# Side-chain requirements for a minibinder against a Brevundimonas CopC domain

The surface covered by the binder is a patchwork of loops and short stretches of strand on a CopC domain-containing protein from Brevundimonas. It combines exposed nonpolar side chains with charged groups and accessible backbone. The binder, a 92-residue miniprotein, lays two helices across it.

Target sequence: MIRFMPIAVASALALSASPVLSHARLVSATPASGAVVSAPRTISLTFSERFAAPFSNVEVEDGRGRAIALTKTVSEDGKTLGGSFAAPLSAGTYRVTWAIAAADGHRMTGNYSFTVR

Starting binder sequence: SLQEIREMQRQIRNLELYHQNLQRNHRRSQQFLRRLQRENRRHGGRDRQLRQEIRETQQHIREQEQFIRMAEEQLRLMREELRRLERQYRQQ

This is the structural model for those sequences.
């Protein structure tokens, strides 16, 4: 004869979505990665999160590794990092390197290339 | 110039919104850490995956705190520059 009933213990497993699993990401770029474009005067990178403009940057290098001067811009909603070149880019391959300080608390970096014909 | 004042005001507003979002995410991270620590205590501190997740969350919170301090200092500097530009404009 068993006098003890099994006790069902319901564990409270309701953990909210982990903030360390969410990351800012590059959503789109113009010129896009791998794009072939003509004489662009601007570059634009849109992110999934707001970033701190003073702690964020984009750099563009030509095929010889020379930095292309640009005037940094940030959209009103704080999610698009861009720049204007002093003159339309000449033909060649360009490497874009970017870094942002996202409002989720992550510092994100990345790079890609595009081609001007 | 008035254009410089308006651009500085816009930059300050953007950084203020960033700071607010970062502070909100920091509070969420702290709440999440407390839940992990409670769960780890329920396992007698012996769950290796929970201990690792606690360490990663603590590191993330430290990074958030660094960016919060950086934003606060940058806002202080930008507000001082705005006051300087406003004084110059009024003396024209």
């Amino acid at each position: 004869m068993i006098r003890f009933m099994p006790i069902a213990v319901a564990s409270a497993l309701a953990l909210s979505a982990s903030p360390v699993l969410s990351h800012a990401r590059l959503v789109s770029a113009t010129p896009a990665s791998g794009a072939v474009v003509s004489a662009p005067r601007t570059i634009s990178l849109t992110f999934s999160e707001r970033f701190a403009a003073p702690f964020s940057n984009v750099e563009v290098e030509d095929g010889r590794g020379r930095a292309i001067a640009l005037t940094k811009t940030v959209s009103e909603d704080g999610k698009t990092l861009g720049g204007s070149f002093a003159a339309p880019l000449s033909a060649g391959t360009y490497r874009v390197t970017w870094a942002i300080a996202a409002a989720d608390g992550h510092r994100m970096t990345g790079n890609y290339s595009f081609t001007v014909r | 110039s008035l254009q410089e004042i308006r651009e500085m005001q816009r930059q300050i507003r953007n950084l203020e919104l960033y700071h607010q979002n970062l502070q909100r995410n920091h509070r969420r991270s702290q709440q999440f850490l407390r839940r992990l620590q409670r769960e780890n205590r329920r396992h007698g501190g012996r769950d290796r995956q929970l201990r690792q997740e606690i360490r990663e969350t603590q590191q993330h919170i430290r990074e958030q705190e660094q960016f919060i301090r950086m934003a606060e200092e940058q806002l202080r500097l930008m507000r001082e520059e705005l006051r300087r530009l406003e004084r110059q404009y009024r003396q024209q």

At the outset, binder helix 1 runs from the target's Val74, past the loop spanning Arg50 to Phe55, to Ser18 and Pro19. Helix 2 meets the target's Pro54 and Phe55, and both helices touch the segment from Ala101 to Arg107.

All structures and outcomes here are computed, and no measurement of affinity supports them. Every mutation is made in the binder, and each mutant is compared with the baseline, the best design up to that point.

## L17F

Binder Leu17, on helix 1, rests against the target's Arg50. Replacing it with phenylalanine gives a predicted loss. The ring still contacts Arg50, but the binder shifts and its Tyr18 loses touch with that arginine. The bulkier side chain probably disturbs the fit of its neighbour.

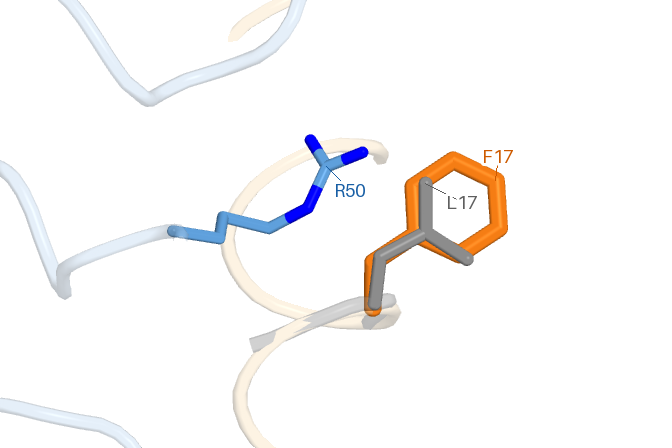
L17F beside the target's Arg50, with the old side chain in gray, the new one in orange and target residues in blue. Throughout, dashed lines are the polar contacts of just the one model drawn; the discussion ignores those that don't recur across predictions.

## L15F

On the same helix, Leu15 packs against the target's Ala52 and Pro54. The phenylalanine mutant underperforms severely in silico. No reliable bound arrangement emerges, so its contacts cannot be described. One possibility is that the space beside this loop accommodates leucine but not a rigid ring.

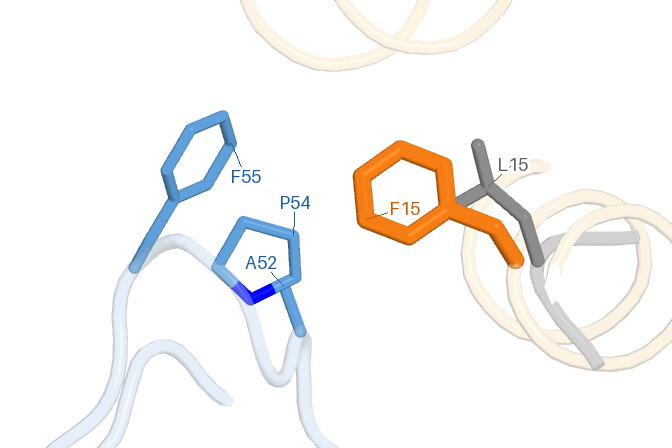
L15F with the target's Ala52, Pro54 and Phe55.

## F32Y

Further along helix 1, Phe32 lies against the target's Ser18 and Pro19, and tyrosine adds a hydroxyl to its ring. Predicted binding is essentially unchanged, and the baseline stays. Tyr32 makes no consistent contact with the target, which suggests that this contact contributes little in the starting design.

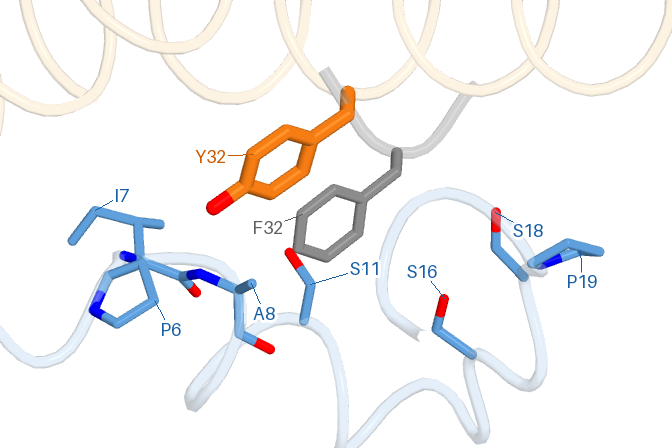
F32Y with target residues including Ser16, Ser18 and Pro19.

## N25G

Binder Asn25, on helix 1, hydrogen-bonds to the backbone of the target's Ala103 and leans on Asp104. Glycine in its place brings a predicted loss. The position no longer holds the target, although the binder's Ser29 and His60 pick up contacts with target Pro19. These apparently do not compensate for the missing amide, and glycine may also loosen the helix.

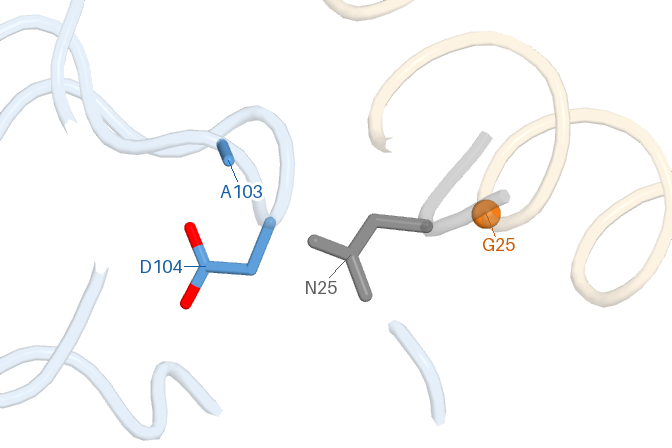
N25G with the target's Ala103 and Asp104.

## Q74L

Gln74, on binder helix 2, sits against the target's Pro54 and Phe55. Exchanging it for leucine causes a large predicted loss. Leu74 touches the same residues, and binder Phe67 gains contact with Phe55. However, Phe67 leaves the target's Gly105, and binder Leu15 leaves Ala52. Although leucine seems suited to such nonpolar partners, its branched shape may unsettle the surrounding packing.

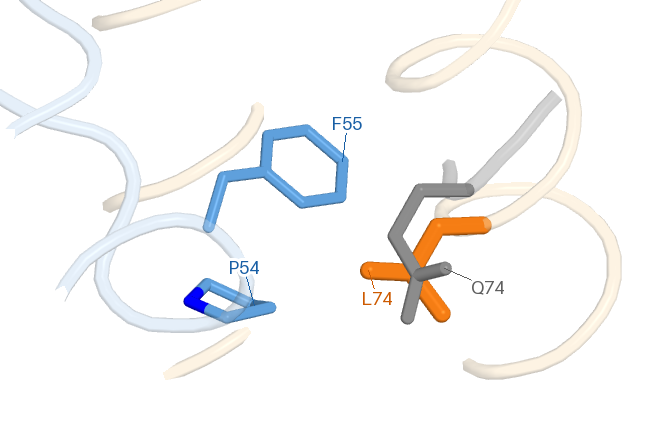
Q74L with the target's Pro54 and Phe55.

## H60L

His60, also on helix 2, hydrogen-bonds to the backbone of the target's Asp104 and contacts Gly105 and His106. The leucine mutant outperforms the baseline in silico and replaces it.

The binder repositions, and Leu60 gives up the hydrogen bond but reaches the target's Pro19 and Val20 while retaining Gly105 and His106. Binder Glu56 also meets Val20, whereas Phe67 loses Gly105. The likely benefit is that a nonpolar side chain now bridges two separate stretches of the target.

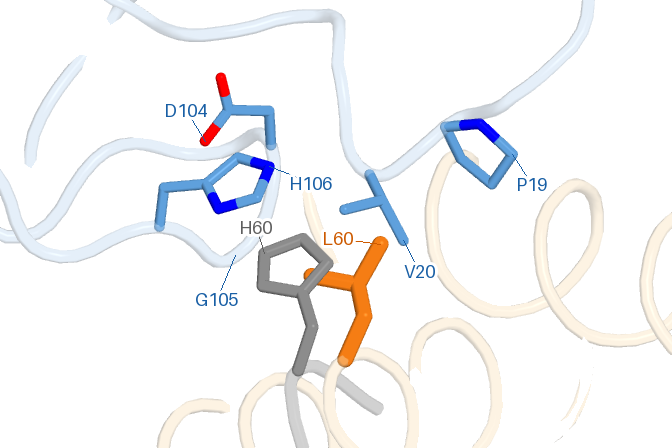
H60L with the target's Pro19, Val20, Asp104, Gly105 and His106.

## L17I

With Leu60 now in place, Leu17 still contacts the target's Arg50. Its isomer isoleucine makes no appreciable difference in silico and is not retained. Ile17 keeps the contact, and binder Arg10 gains a hydrogen bond to the backbone of target Val74. Together with L17F, this suggests that the position tolerates a change in branching better than added bulk.

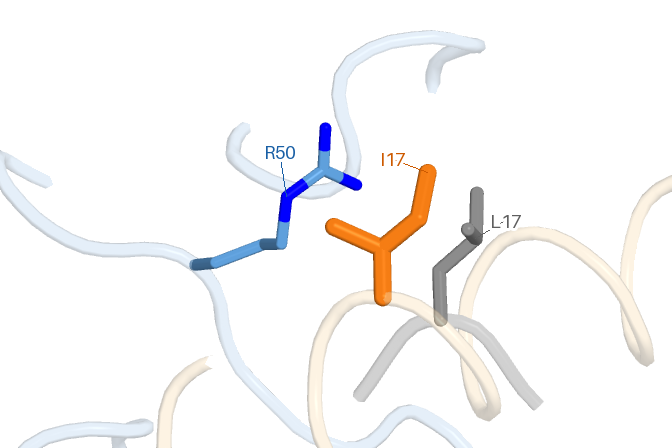
L17I beside the target's Arg50.

## L60V

Binder Leu60 spans the target's Pro19, Val20, Gly105 and His106. Shortened to valine, it yields a predicted loss. Val60 reaches only Val20 and His106. Binder Thr57 replaces Glu56 against Val20, and Arg10 trades a salt bridge with target Glu76 for a hydrogen bond to Val74. Nonpolar character alone seems insufficient here without leucine's reach.

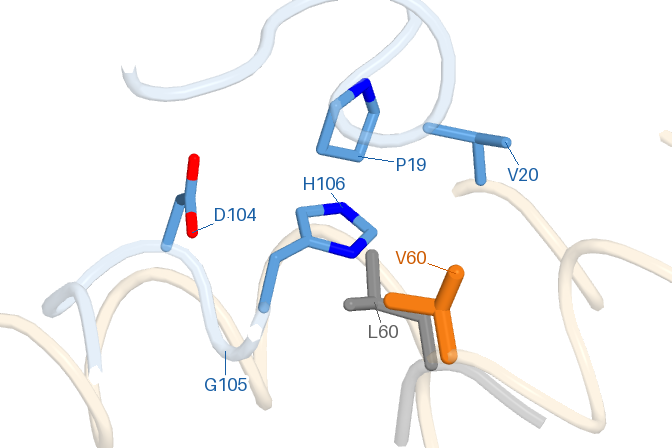
L60V with the target's Pro19, Val20, Asp104, Gly105 and His106.

## S29Y

In the baseline, Ser29 of helix 1 touches the target's Pro19. Introducing tyrosine leads to a steep predicted loss. The ring contacts both Pro19 and target Leu21, and binder Phe67 regains Gly105. Yet Leu60 loses Pro19, Glu56 loses Val20, and the Arg10 salt bridge breaks. Tyrosine probably crowds helix 2 away from this loop.

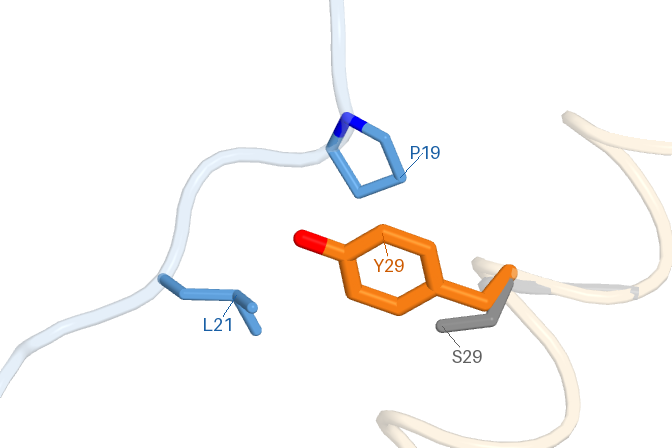
S29Y with the target's Pro19 and Leu21, the old binder superimposed on the new pose.

## N25D

Aspartate keeps the shape of binder Asn25, which bonds to the backbone of target Ala103 and lies against Asp104. In silico, this mutant underperforms by a wide margin. Asp25 only grazes the target's Asp104, Gly105 and His106, and binder Leu60 loses His106. As with glycine, the amide hydrogen-bond donor is gone, and the added negative charge is probably repelled by Asp104.

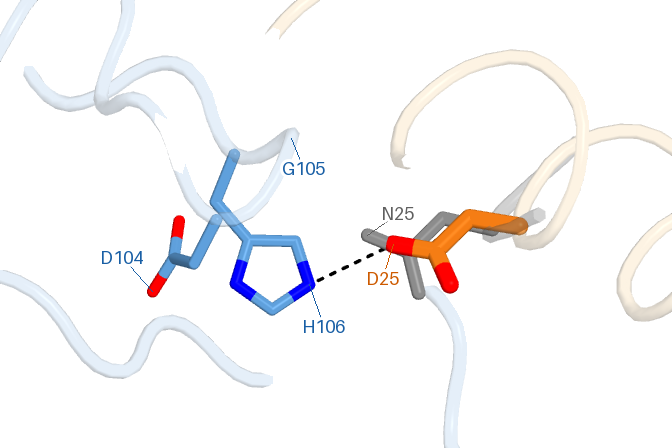
N25D with the target's Asp104, Gly105 and His106, the old binder superimposed on the new pose.

## N21F

Asn21, on helix 1, makes only marginal contact with the target's Arg50 and Ala103. Phenylalanine leaves predicted binding about level, so the baseline stands. The ring settles against Arg50, binder Phe67 regains target Gly105, and Arg10 exchanges its Glu76 salt bridge for the Val74 hydrogen bond. These changes may simply offset one another.

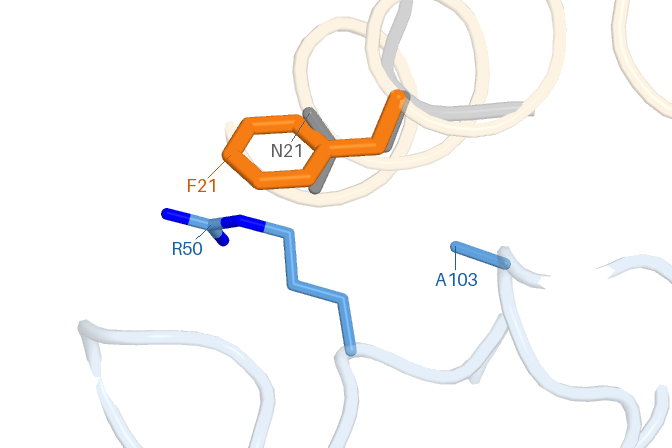
N21F with the target's Arg50 and Ala103.

## F32Y, revisited

In the present baseline, binder Phe32 contacts the target's Ala17 as well as Ser18 and Pro19. Tyrosine is again neutral in silico and is not carried forward. This time the ring stays on Ser18 and Pro19, though not Ala17, and binder Glu53 gains a hydrogen bond to Ser18. The hydroxyl appears tolerated, with no net benefit.

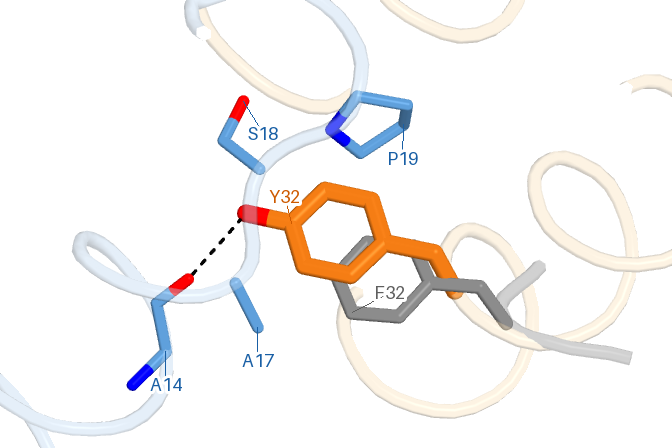
F32Y with the target's Ala14, Ala17, Ser18 and Pro19.

## F32T

Threonine removes the ring with which Phe32 covers the target's Ala17, Ser18 and Pro19. A predicted loss follows. Thr32 has no stable partner, binder Leu60 and Glu56 lose target Pro19 and Val20 respectively, and the Arg10 salt bridge disappears. New contacts form from binder Asn14 to Arg50 and from Phe67 to Gly105.

Tyrosine lost its contacts in the starting design without penalty, so direct contact may not be the whole explanation. An aromatic ring may also support the packing around Leu60.

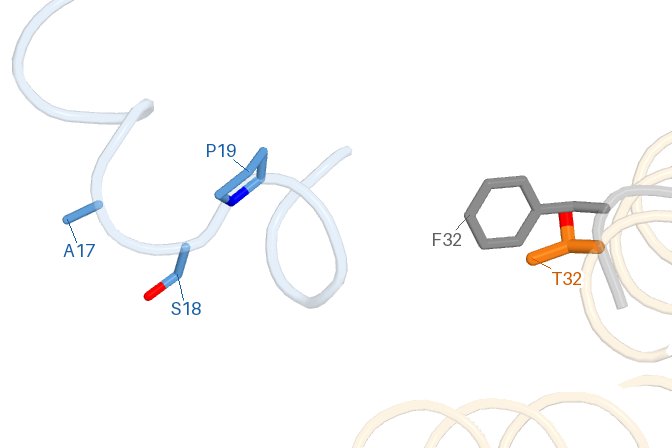
F32T with the target's Ala17, Ser18 and Pro19.

## L22M

Leu22, on helix 1, just brushes the target's Ala103, Asp104 and Gly105. With the longer, more flexible methionine, the predicted loss is large. Met22 packs against Ala103 and Gly105, but binder Asn25 loses Asp104 and Arg10 loses Glu76. The closer contact may displace more useful interactions, although these changes do not clearly account for the size of the effect.

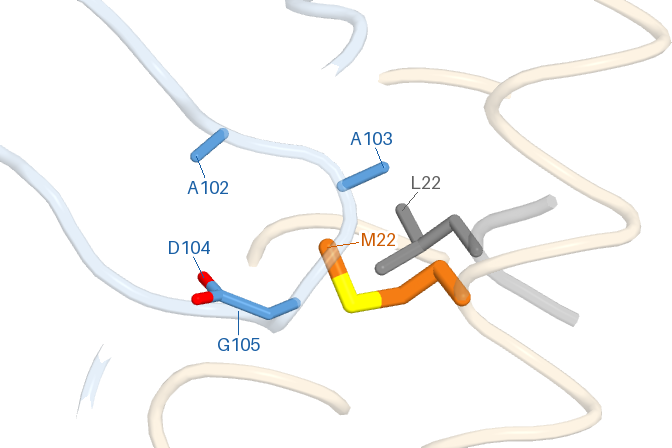
L22M with the target's Ala102, Ala103, Asp104 and Gly105.

## N14I

Binder Asn14, on helix 1, lightly touches the target's Arg50, Ser75 and Glu76. The isoleucine mutant underperforms heavily in silico, and its placement on the target is too uncertain to interpret. A branched, nonpolar side chain may be a poor match for these polar neighbours.

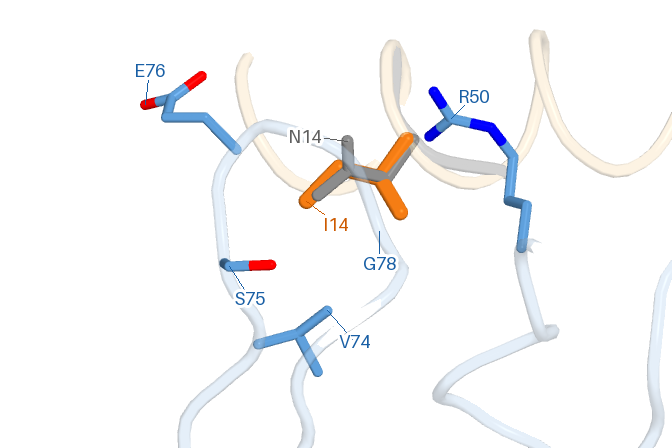
N14I with the target's Arg50, Val74, Ser75, Glu76 and Gly78, the mutant superimposed on the earlier design's pose.

## N21D

Aspartate places a negative charge at binder position 21, where asparagine barely reaches the target's Arg50 and Ala103. The result is a predicted gain, and the mutant becomes the baseline. Asp21 forms a salt bridge with Arg50, and binder Phe67 regains target Gly105. Phenylalanine also touched Arg50 and restored that contact without a gain, so charge complementarity is the likely reason.

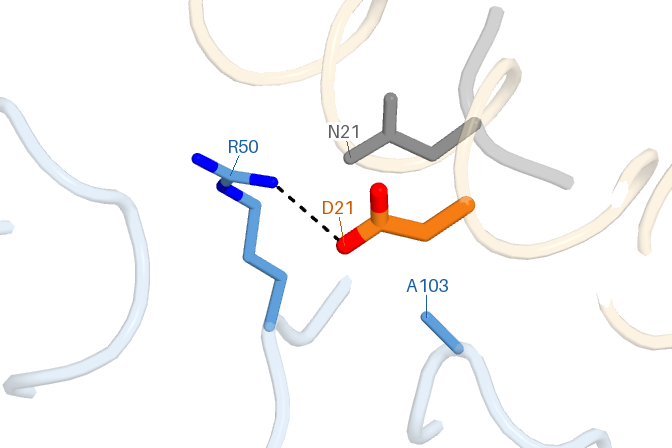
N21D with the target's Arg50 and Ala103.

## The resulting design

The best design is N21D/H60L, which far outperforms the starting binder in silico and has a confidently predicted interface.

Final binder sequence: SLQEIREMQRQIRNLELYHQDLQRNHRRSQQFLRRLQRENRRHGGRDRQLRQEIRETQQLIREQEQFIRMAEEQLRLMREELRRLERQYRQQ

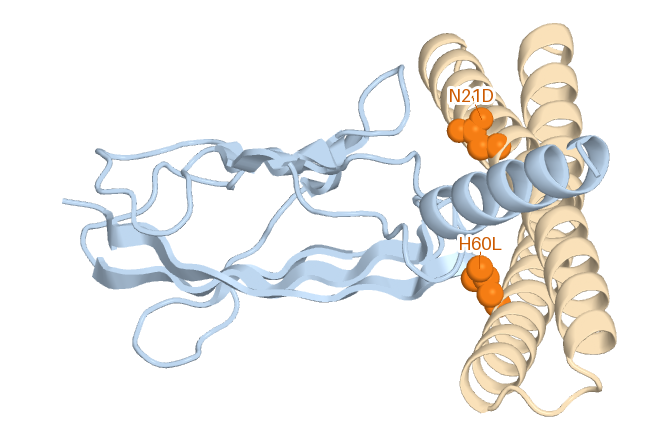
The final complex, with the target in pale blue, the binder in pale orange and side chains that differ from the start as orange spheres.

## What this target asks of a binder

The predictions favor leucine at binder position 60, long enough to link the target's Pro19 and Val20 with Gly105 and His106. They also favor aspartate at 21, opposite target Arg50, but a neutral amide at 25, where the binder meets the Ala103 backbone beside acidic Asp104. The same asparagine-to-aspartate mutation thus has opposite predicted effects one helical turn apart.

Elsewhere on the binder, the preferred residues are leucine or isoleucine at 17, an aromatic ring at 32, and the original Asn14, Leu15, Leu22, Ser29 and Gln74. In the final model, Asn14 hydrogen-bonds to the backbone of target Ser75. Binder Arg10, Tyr18, Gln64, Phe67 and Met70 also carry the interface, but their alternatives are untested.

The predictions argue against bulky rings at binder positions 15, 17 and 29, methionine at 22, glycine or negative charge at 25, shorter side chains at 32 and 60, and branched nonpolar replacements at 14 and 74. On this surface, a new contact appears worth having only when the surrounding fit can accommodate it.